A binder at this site has to cover exposed hydrophobic side chains while also accommodating the acids, amides and bases mixed in among them, and burying a polar group without a partner is costly. The surface is a largely helical face of a TfoX N-terminal domain-containing protein from Flavobacterium, and the binder is a nanobody. Every structure and outcome described here comes from computational prediction, with nothing measured.

Target sequence: MPYNELLSLRIEKILIEMNVDFKQKKMFGGNTFMVNDKMCFGIMQEEIMLRVMDEFYETLLEENHVKPMDFTKKIIKGFLFIEKEAFKTDNQLLRWINYGLDFSERGILKHKKKK

Starting nanobody: QVQLQESGGGLVQAGGSLRLSCAASGRTFPRLIMGWYRQAPGKEREFVATINPLSSTDYADSVKGRFTISRDNAKNTVYLQMNSLKPEDTAVYYCAAARYYLVPLDTRDPSKYKYWGQGTQVTVSS

The predicted pose of the binder on its target:
Amino acid sequence: MPYNELLSLRIEKILIEMNVDFKQKKMFGGNTFMVNDKMCFGIMQEEIMLRVMDEFYETLLEENHVKPMDFTKKIIKGFLFIEKEAFKTDNQLLRWINYGLDFSERGILKHKKKK
Amino acid sequence: QVQLQESGGGLVQAGGSLRLSCAASGRTFPRLIMGWYRQAPGKEREFVATINPLSSTDYADSVKGRFTISRDNAKNTVYLQMNSLKPEDTAVYYCAAARYYLVPLDTRDPSKYKYWGQGTQVTVSS
């Protein structure tokens, strides 16, 4: 499924304004933003896929329009999907981006040999 | 670590203007929400203004229309332009900073800000 390119441009503009070094990497059907060699957030169709620090995961799941990532009925802890209703404004989108950037700064990838 | 240093305070007559500056250290300045707070003698520190990484602003009612917060990410500096100053604006003005997501529900609460400057005195004579 294609991803929303206008949303991708919104995210890109915010990262540039914040002087963040990032790379974009196309995944199957989506676009991801890599910061500090970590996938921090991405876009699938109209939703944001977001990586957060474990300390925020359960609290953020309680918010409206925040869903767990459920690949093949397995919950992938630390990953969230954010529905478009939660980032209609750039200030709302900035909040989600900052959670992902926090992960880029503090997160530890659990794979040592993964591509 | 972010270190903040204010400048531009001083003595001014009522109706006058001052421009405060706050220089910040480090590469993370563009990611920070920045704010100005003030504390008059015998009073609690109070919110004046904030500006987020996208230059979205908020102001205390008492200063709205008279004060303007702005930022220059290239110079790692936030400014407070204070016009139409009144004696009740007399206070020590503090620059403050935090990561935006740490203050998502109340950017006005000073306890949410991790980094603080030493303050600069503003005195408005009648």

Numbering runs sequentially along each chain, with no antibody scheme applied. In the starting model, P30 and R31 of CDR1 lie against target M18, with P30 also touching target N19 and R31 forming a salt bridge to target E105. In CDR2, P53 and L54 cover a patch around target I14, M18 and L94, while N52 and S56 hydrogen-bond to target N91. In CDR3, R99 pairs with target E105, Y100 rests on target L94 and R95, and Y101 meets target F56, Y99 and D102. This design begins as the current lead, and each trial is built on and compared with whichever design leads at that point.

Trial 1 makes the swap P53→L in CDR2, and the calculation strongly disfavors it. Proline sits against target M18 and L94, whereas the leucine variant cannot be placed reliably. Leucine is hydrophobic too, so the likely loss is proline's compact shape or its restraint on the loop backbone.

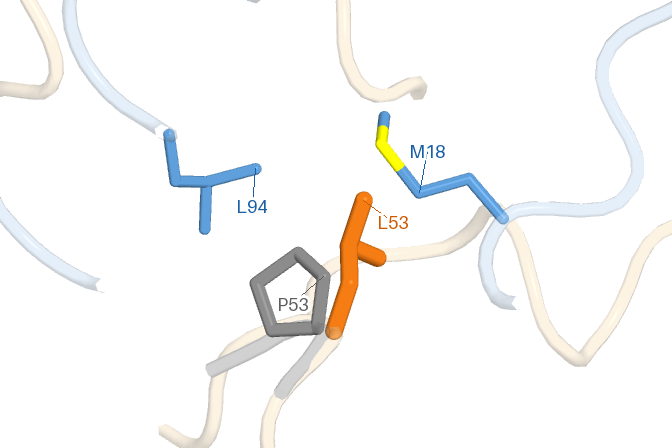
P53→L beside target M18 and L94, with the old side chain in gray, the new one in orange and target residues in blue. Dashes in these pictures mark polar contacts in a single prediction; the text follows the consensus of the predictions, so the two can differ.

In trial 2, the neighboring swap L54→Y is also strongly disfavored. Leucine contacts target I14, D90 and L94, and with tyrosine the prediction settles on no dependable arrangement. A long, rigid ring may simply not fit this patch.

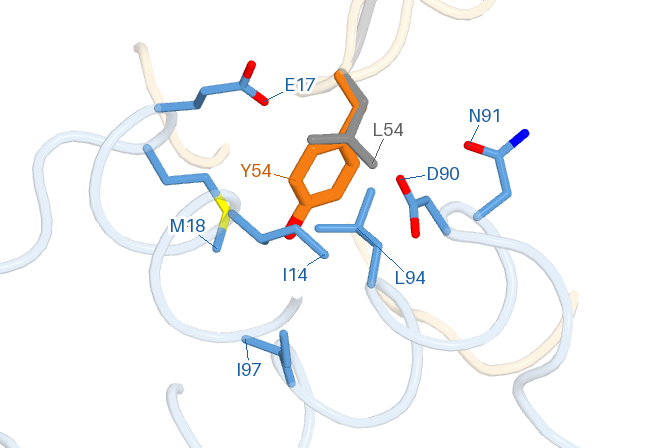
L54→Y laid onto the earlier design's pose, with target I14, E17, D90 and L94 among the residues shown.

Trial 3, L54→R, is disfavored by a wide margin. Target D90 might look like a partner for arginine, but no convincing complex emerges. Presumably a possible salt bridge cannot replace leucine's nonpolar cover over target I14 and L94.

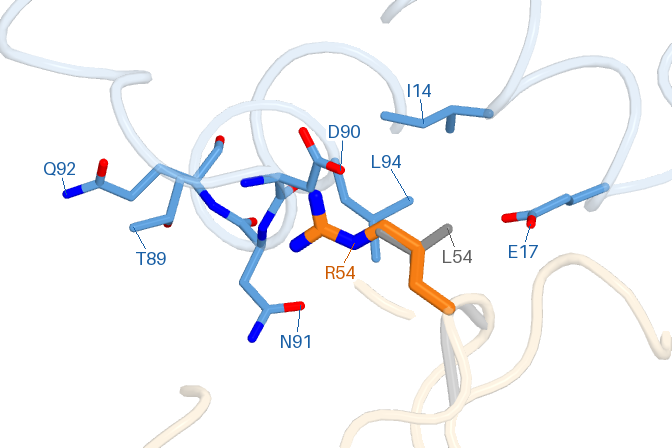
L54→R laid onto the earlier design's pose, near target I14, E17, D90 and L94.

Trial 4 combines CDR2 and CDR3 swaps, N52→D/Y101→V, and the calculation heavily disfavors the pair. The original residues hydrogen-bond to target N91 and D102, respectively, while the variant's pose is uncertain. Aspartate lacks the amide's hydrogen-bond donor and valine lacks tyrosine's reach, so either could be responsible.

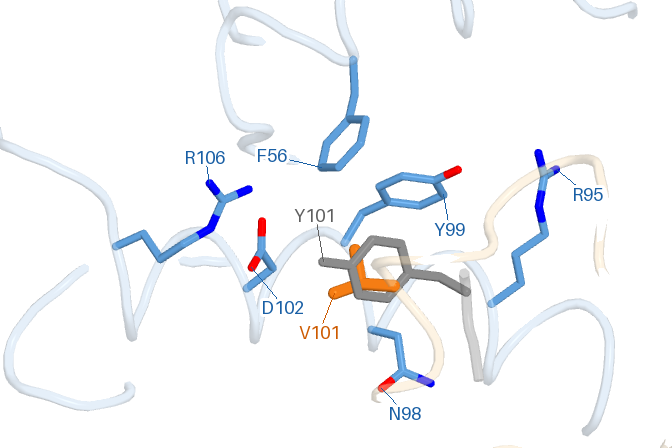
The Y101→V swap with target F56, N98, Y99 and D102.

With P30→F in CDR1, trial 5 is disfavored. The proline lies against target M18 and N19, but the phenylalanine variant has no trustworthy pose from which to read contacts. Added bulk or a looser backbone would be a plausible cause.

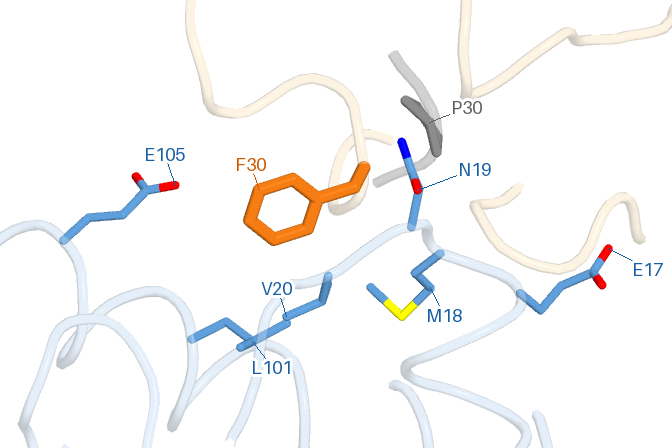
P30→F near target E17, M18, N19 and V20.

Trial 6 introduces N52→H/Y101→I, which the calculation disfavors. H52 only grazes target N91, where asparagine makes a hydrogen bond. I101 touches target N98 in place of tyrosine's contacts with target F56, Y99 and D102. Binder R27 gains a hydrogen bond to the backbone of target N19, and binder L54 meets target N91, but these apparently do not compensate. The two swaps cannot be judged separately.

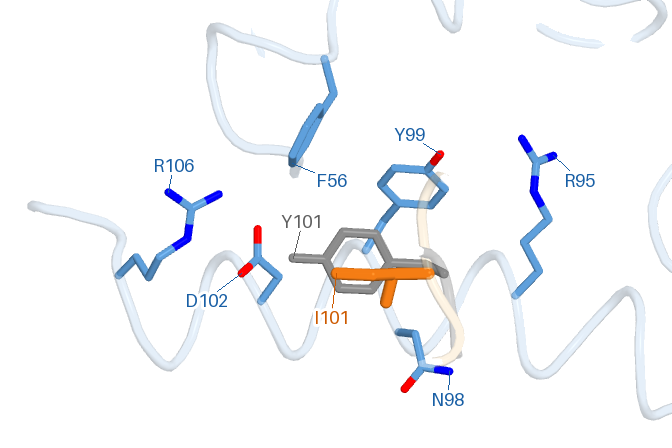
The Y101→I swap among target F56, N98, Y99 and D102.

Trial 7 pairs P53→L/S56→H in CDR2 and is strongly disfavored. Proline's fit against target M18 and L94 and serine's hydrogen bond to target N91 give way to an unreliable model. P53→L does this alone, so the result says little about histidine except that it offers no rescue.

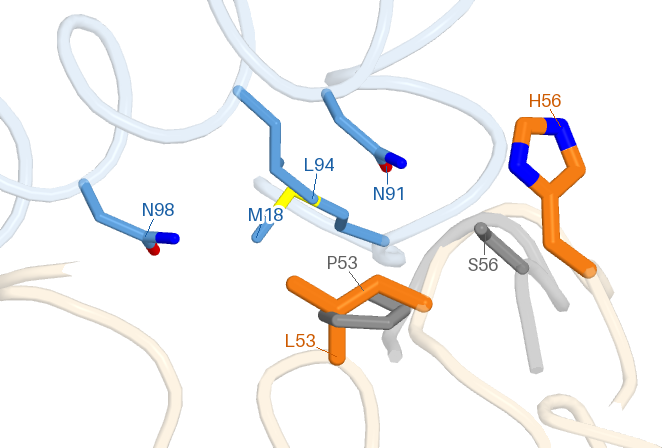
P53→L/S56→H with target M18, N91, L94 and N98.

Trial 8 reverses a CDR1 charge with R31→E, and the calculation disfavors it. Arginine lies along target M18 and forms a salt bridge with target E105, while the glutamate variant finds no well-defined position. Repulsion between the two acids is the natural inference.

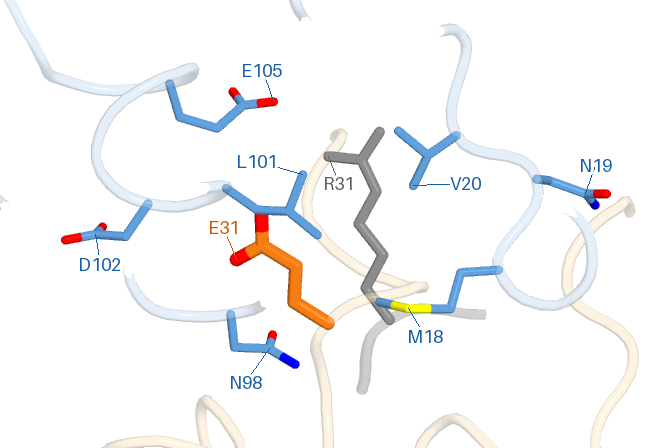
R31→E near target M18, D102 and E105.

Trial 9, R31→K/P104→A, is favored by the calculation. In CDR1, lysine keeps the salt bridge to target E105, leaves target M18 to lie against target L101 and E105, and makes a backbone hydrogen bond with target N98. In CDR3, alanine settles against target R95, which proline hardly reaches. Elsewhere, binder N52 meets target L94, binder L54 meets target E17, and binder R99 hydrogen-bonds to the backbone of target N98. Removing proline may let CDR3 seat more closely, although this trial cannot apportion the credit. Both swaps are carried into the current lead.

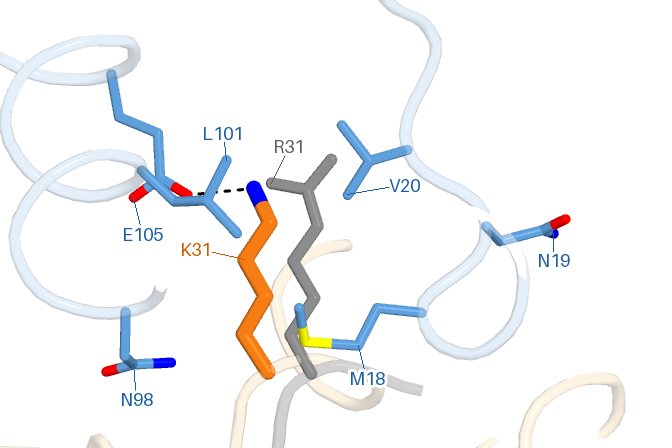
The R31→K swap with target M18, N98, L101 and E105.

Trial 10 puts Y100→H into CDR3, and it is strongly disfavored. Histidine retains tyrosine's contacts with target L94, R95 and N98 and even adds a hydrogen bond to target N91. Binder N52 loses target L94 and binder K31 gains target M18, which hardly explains so large a drop. The smaller, more polar ring may cover the surface less well.

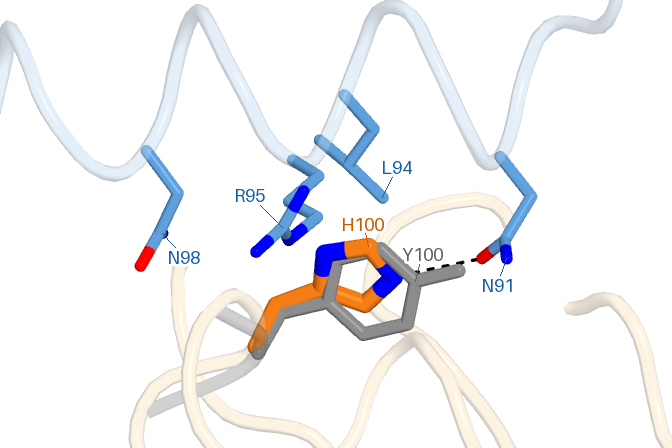
Y100→H beside target N91, L94, R95 and N98.

Y100→T, in trial 11, is disfavored. Of tyrosine's partners, threonine keeps only target L94. Binder Y101 also loses its backbone hydrogen bond with target N98, while binder K31 picks up target M18. This again suggests that a broad ring is useful, though size is not the whole story, since threonine costs less than histidine.

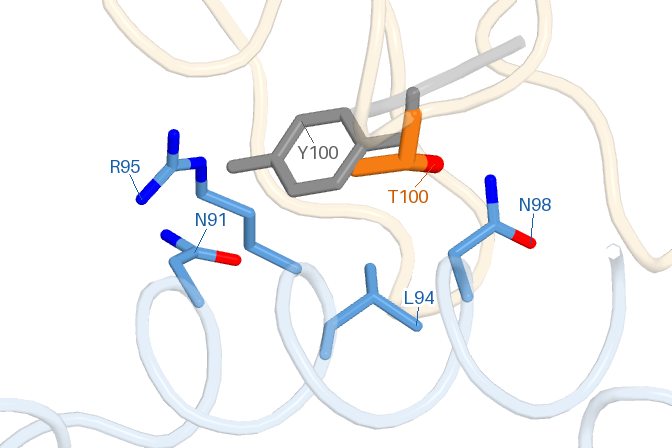
Y100→T beside target N91, L94, R95 and N98.

Trial 12 makes the adjacent swap Y101→H, and the calculation favors it. Like tyrosine, histidine nestles among target F56, N98, Y99 and D102 and hydrogen-bonds to that aspartate. Binder L102 now reaches target F56, and binder K31 touches target M18. The design improves even though binder residues 31, 99 and 101 lose their backbone hydrogen bonds with target N98. A shorter ring that can still donate a hydrogen bond plausibly lets its neighbor move in. H101 joins K31 and A104 in the current lead.

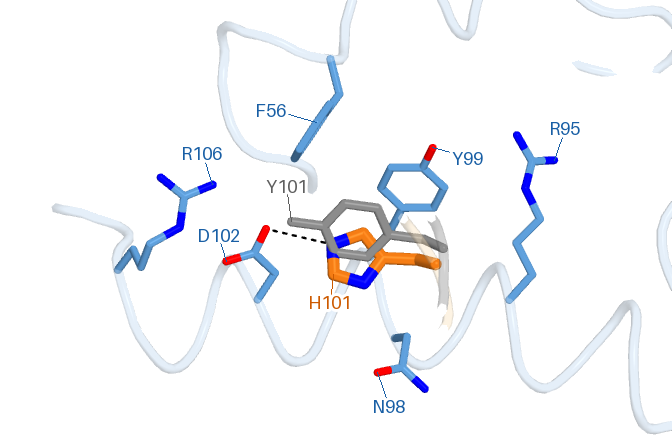
Y101→H among target F56, N98, Y99 and D102.

Trial 13, Y100→G/H101→M, comes out heavily disfavored. Glycine gives up target L94 and R95 and merely brushes target N98. Methionine keeps histidine's neighbors but lacks its hydrogen bond to target D102. Binder L102 and L105 also come away from target F56 and R95, respectively. The loop seems to lose support, and either swap could contribute.

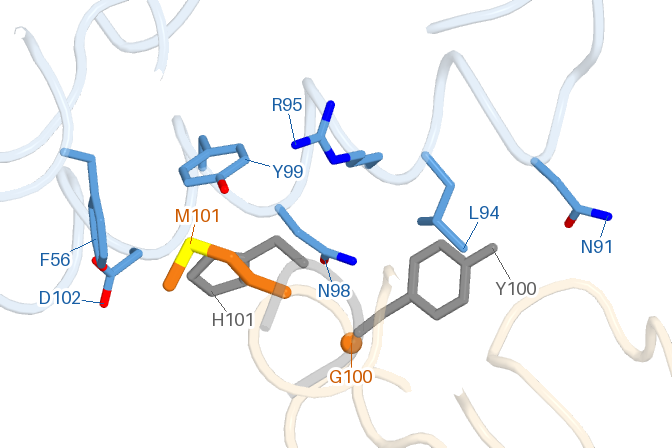
Y100→G/H101→M with target F56, L94, R95, N98, Y99 and D102.

In trial 14, L54→M in CDR2 is strongly disfavored by the calculation. Methionine still touches target I14, E17 and L94 but loses target D90. Farther away, binder P30 leaves target N19, and binder H101 loses its hydrogen bond to target D102. Those losses hint at a shift of the whole nanobody. Taken with tyrosine and arginine, the result suggests that leucine's branched shape matters as well as its hydrophobicity.

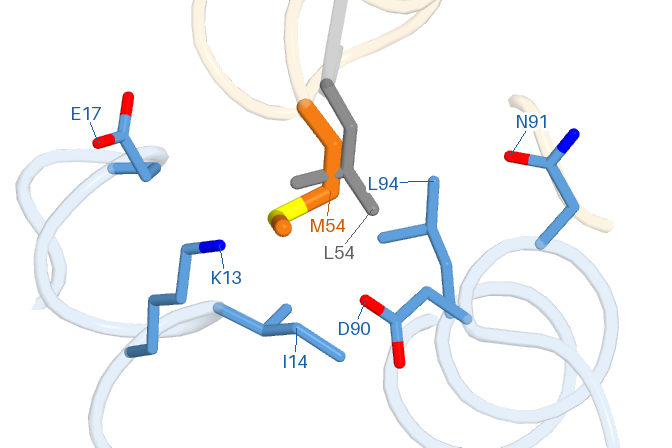
L54→M near target I14, E17, D90 and L94.

Trial 15 tests S56→H alone, and the calculation strongly disfavors it. Serine hydrogen-bonds to target N91, whereas histidine makes only glancing contact. A short hydroxyl probably meets that amide at a distance and angle that the larger ring cannot match.

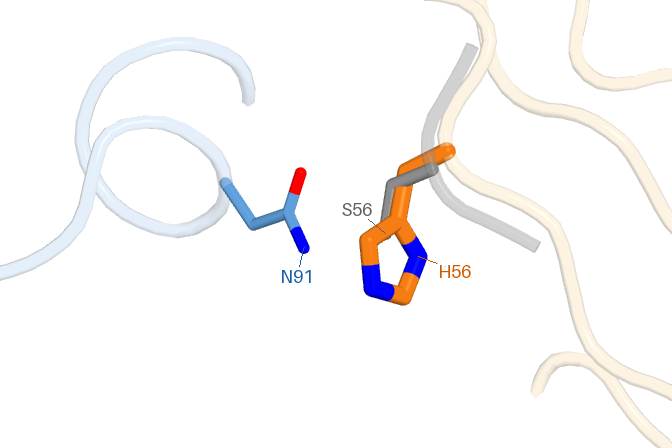
S56→H next to target N91.

Trial 16 brings L105→W to CDR3 and is disfavored by a large margin. Both side chains rest against target R95, so the differences lie elsewhere. Binder Y100 abandons target L94 and R95 to touch and hydrogen-bond with target E105, and binder H101 loses target N98. The bulky indole appears to displace Y100, whose new hydrogen bond seems a poor trade.

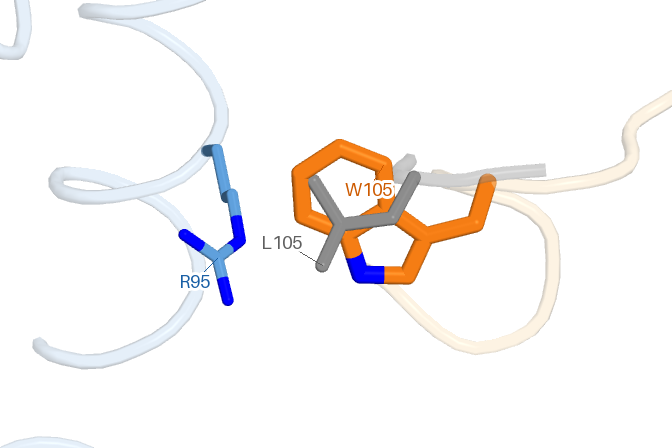
L105→W next to target R95.

H101→L, the swap in trial 17, is strongly disfavored. Leucine still meets target F56, Y99 and D102, but it loses target N98 and has no side-chain donor for the aspartate. Binder Y100 trades target R95 for N98, binder A104 also leaves target R95, and binder L102 leaves target F56. Every variant with an aliphatic residue at binder position 101 fares worse, and this one isolates the change, supporting a preference for a ring that can hydrogen-bond.

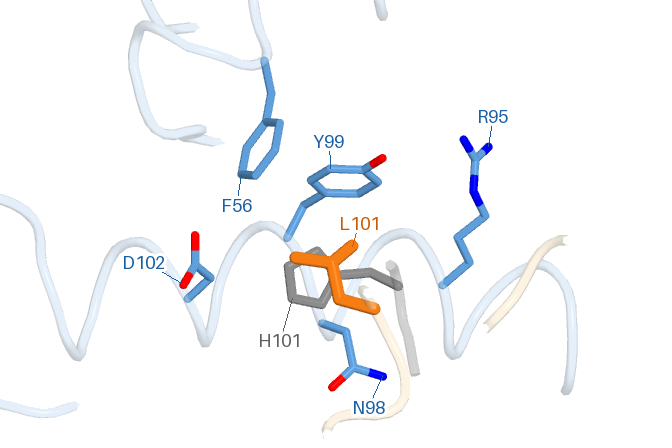
H101→L among target F56, R95, N98, Y99 and D102.

Trial 18 applies K31→R in CDR1, which the calculation favors. Arginine keeps lysine's contact with target M18 and its salt bridge to target E105, and it also reaches target V20, probably through its greater length. R31 is carried forward. Since arginine beats lysine here, the gain in trial 9 may well come from P104→A, though that swap is never tested alone and position 101 has changed in between.

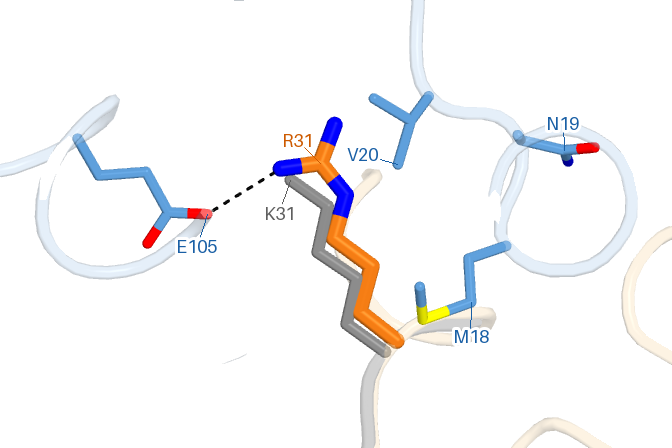
K31→R with target M18, N19, V20 and E105.

The best design overall is the one from trial 18. It differs from the start only by Y101→H/P104→A, is strongly favored over it by the calculation, and has a confidently predicted interface.

Final nanobody: QVQLQESGGGLVQAGGSLRLSCAASGRTFPRLIMGWYRQAPGKEREFVATINPLSSTDYADSVKGRFTISRDNAKNTVYLQMNSLKPEDTAVYYCAAARYHLVALDTRDPSKYKYWGQGTQVTVSS

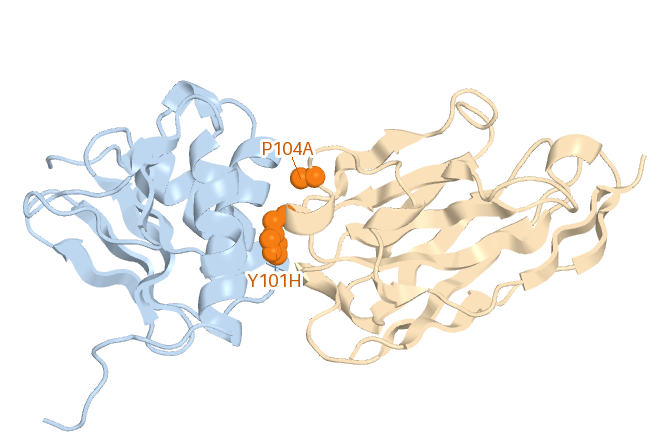
The whole final complex, with the target in pale blue, the binder in pale orange and the side chains changed by Y101→H/P104→A as orange spheres.

For this target, the predictions favor compact hydrophobic residues in CDR2, with P53 and L54 covering the patch around target I14, M18 and L94. Small polar residues flank them and hydrogen-bond to target N91. The evidence is direct for binder S56, while N52 is only changed in combination. In CDR1, the preference is for proline at 30 and a positive charge at 31, with arginine in the final design spanning target M18, V20 and E105.

In CDR3, the predictions favor tyrosine at 100 over target L94 and R95, and a hydrogen-bonding ring at 101, preferably histidine, between target F56 and D102. Binder L102 adds cover on target F56, and the modestly sized A104 and L105 lie against target R95. Binder R99 pairs with target E105 but is never varied.

The things to avoid are extra bulk at binder positions 30, 53, 54, 56 and 105, an acid at 31, a smaller residue at 100 and an aliphatic one at 101. Even a conservative swap such as L54→M, or one that adds a hydrogen bond such as Y100→H, can sharply worsen predicted binding, so judge each side chain by its fit and by what happens to its neighbors.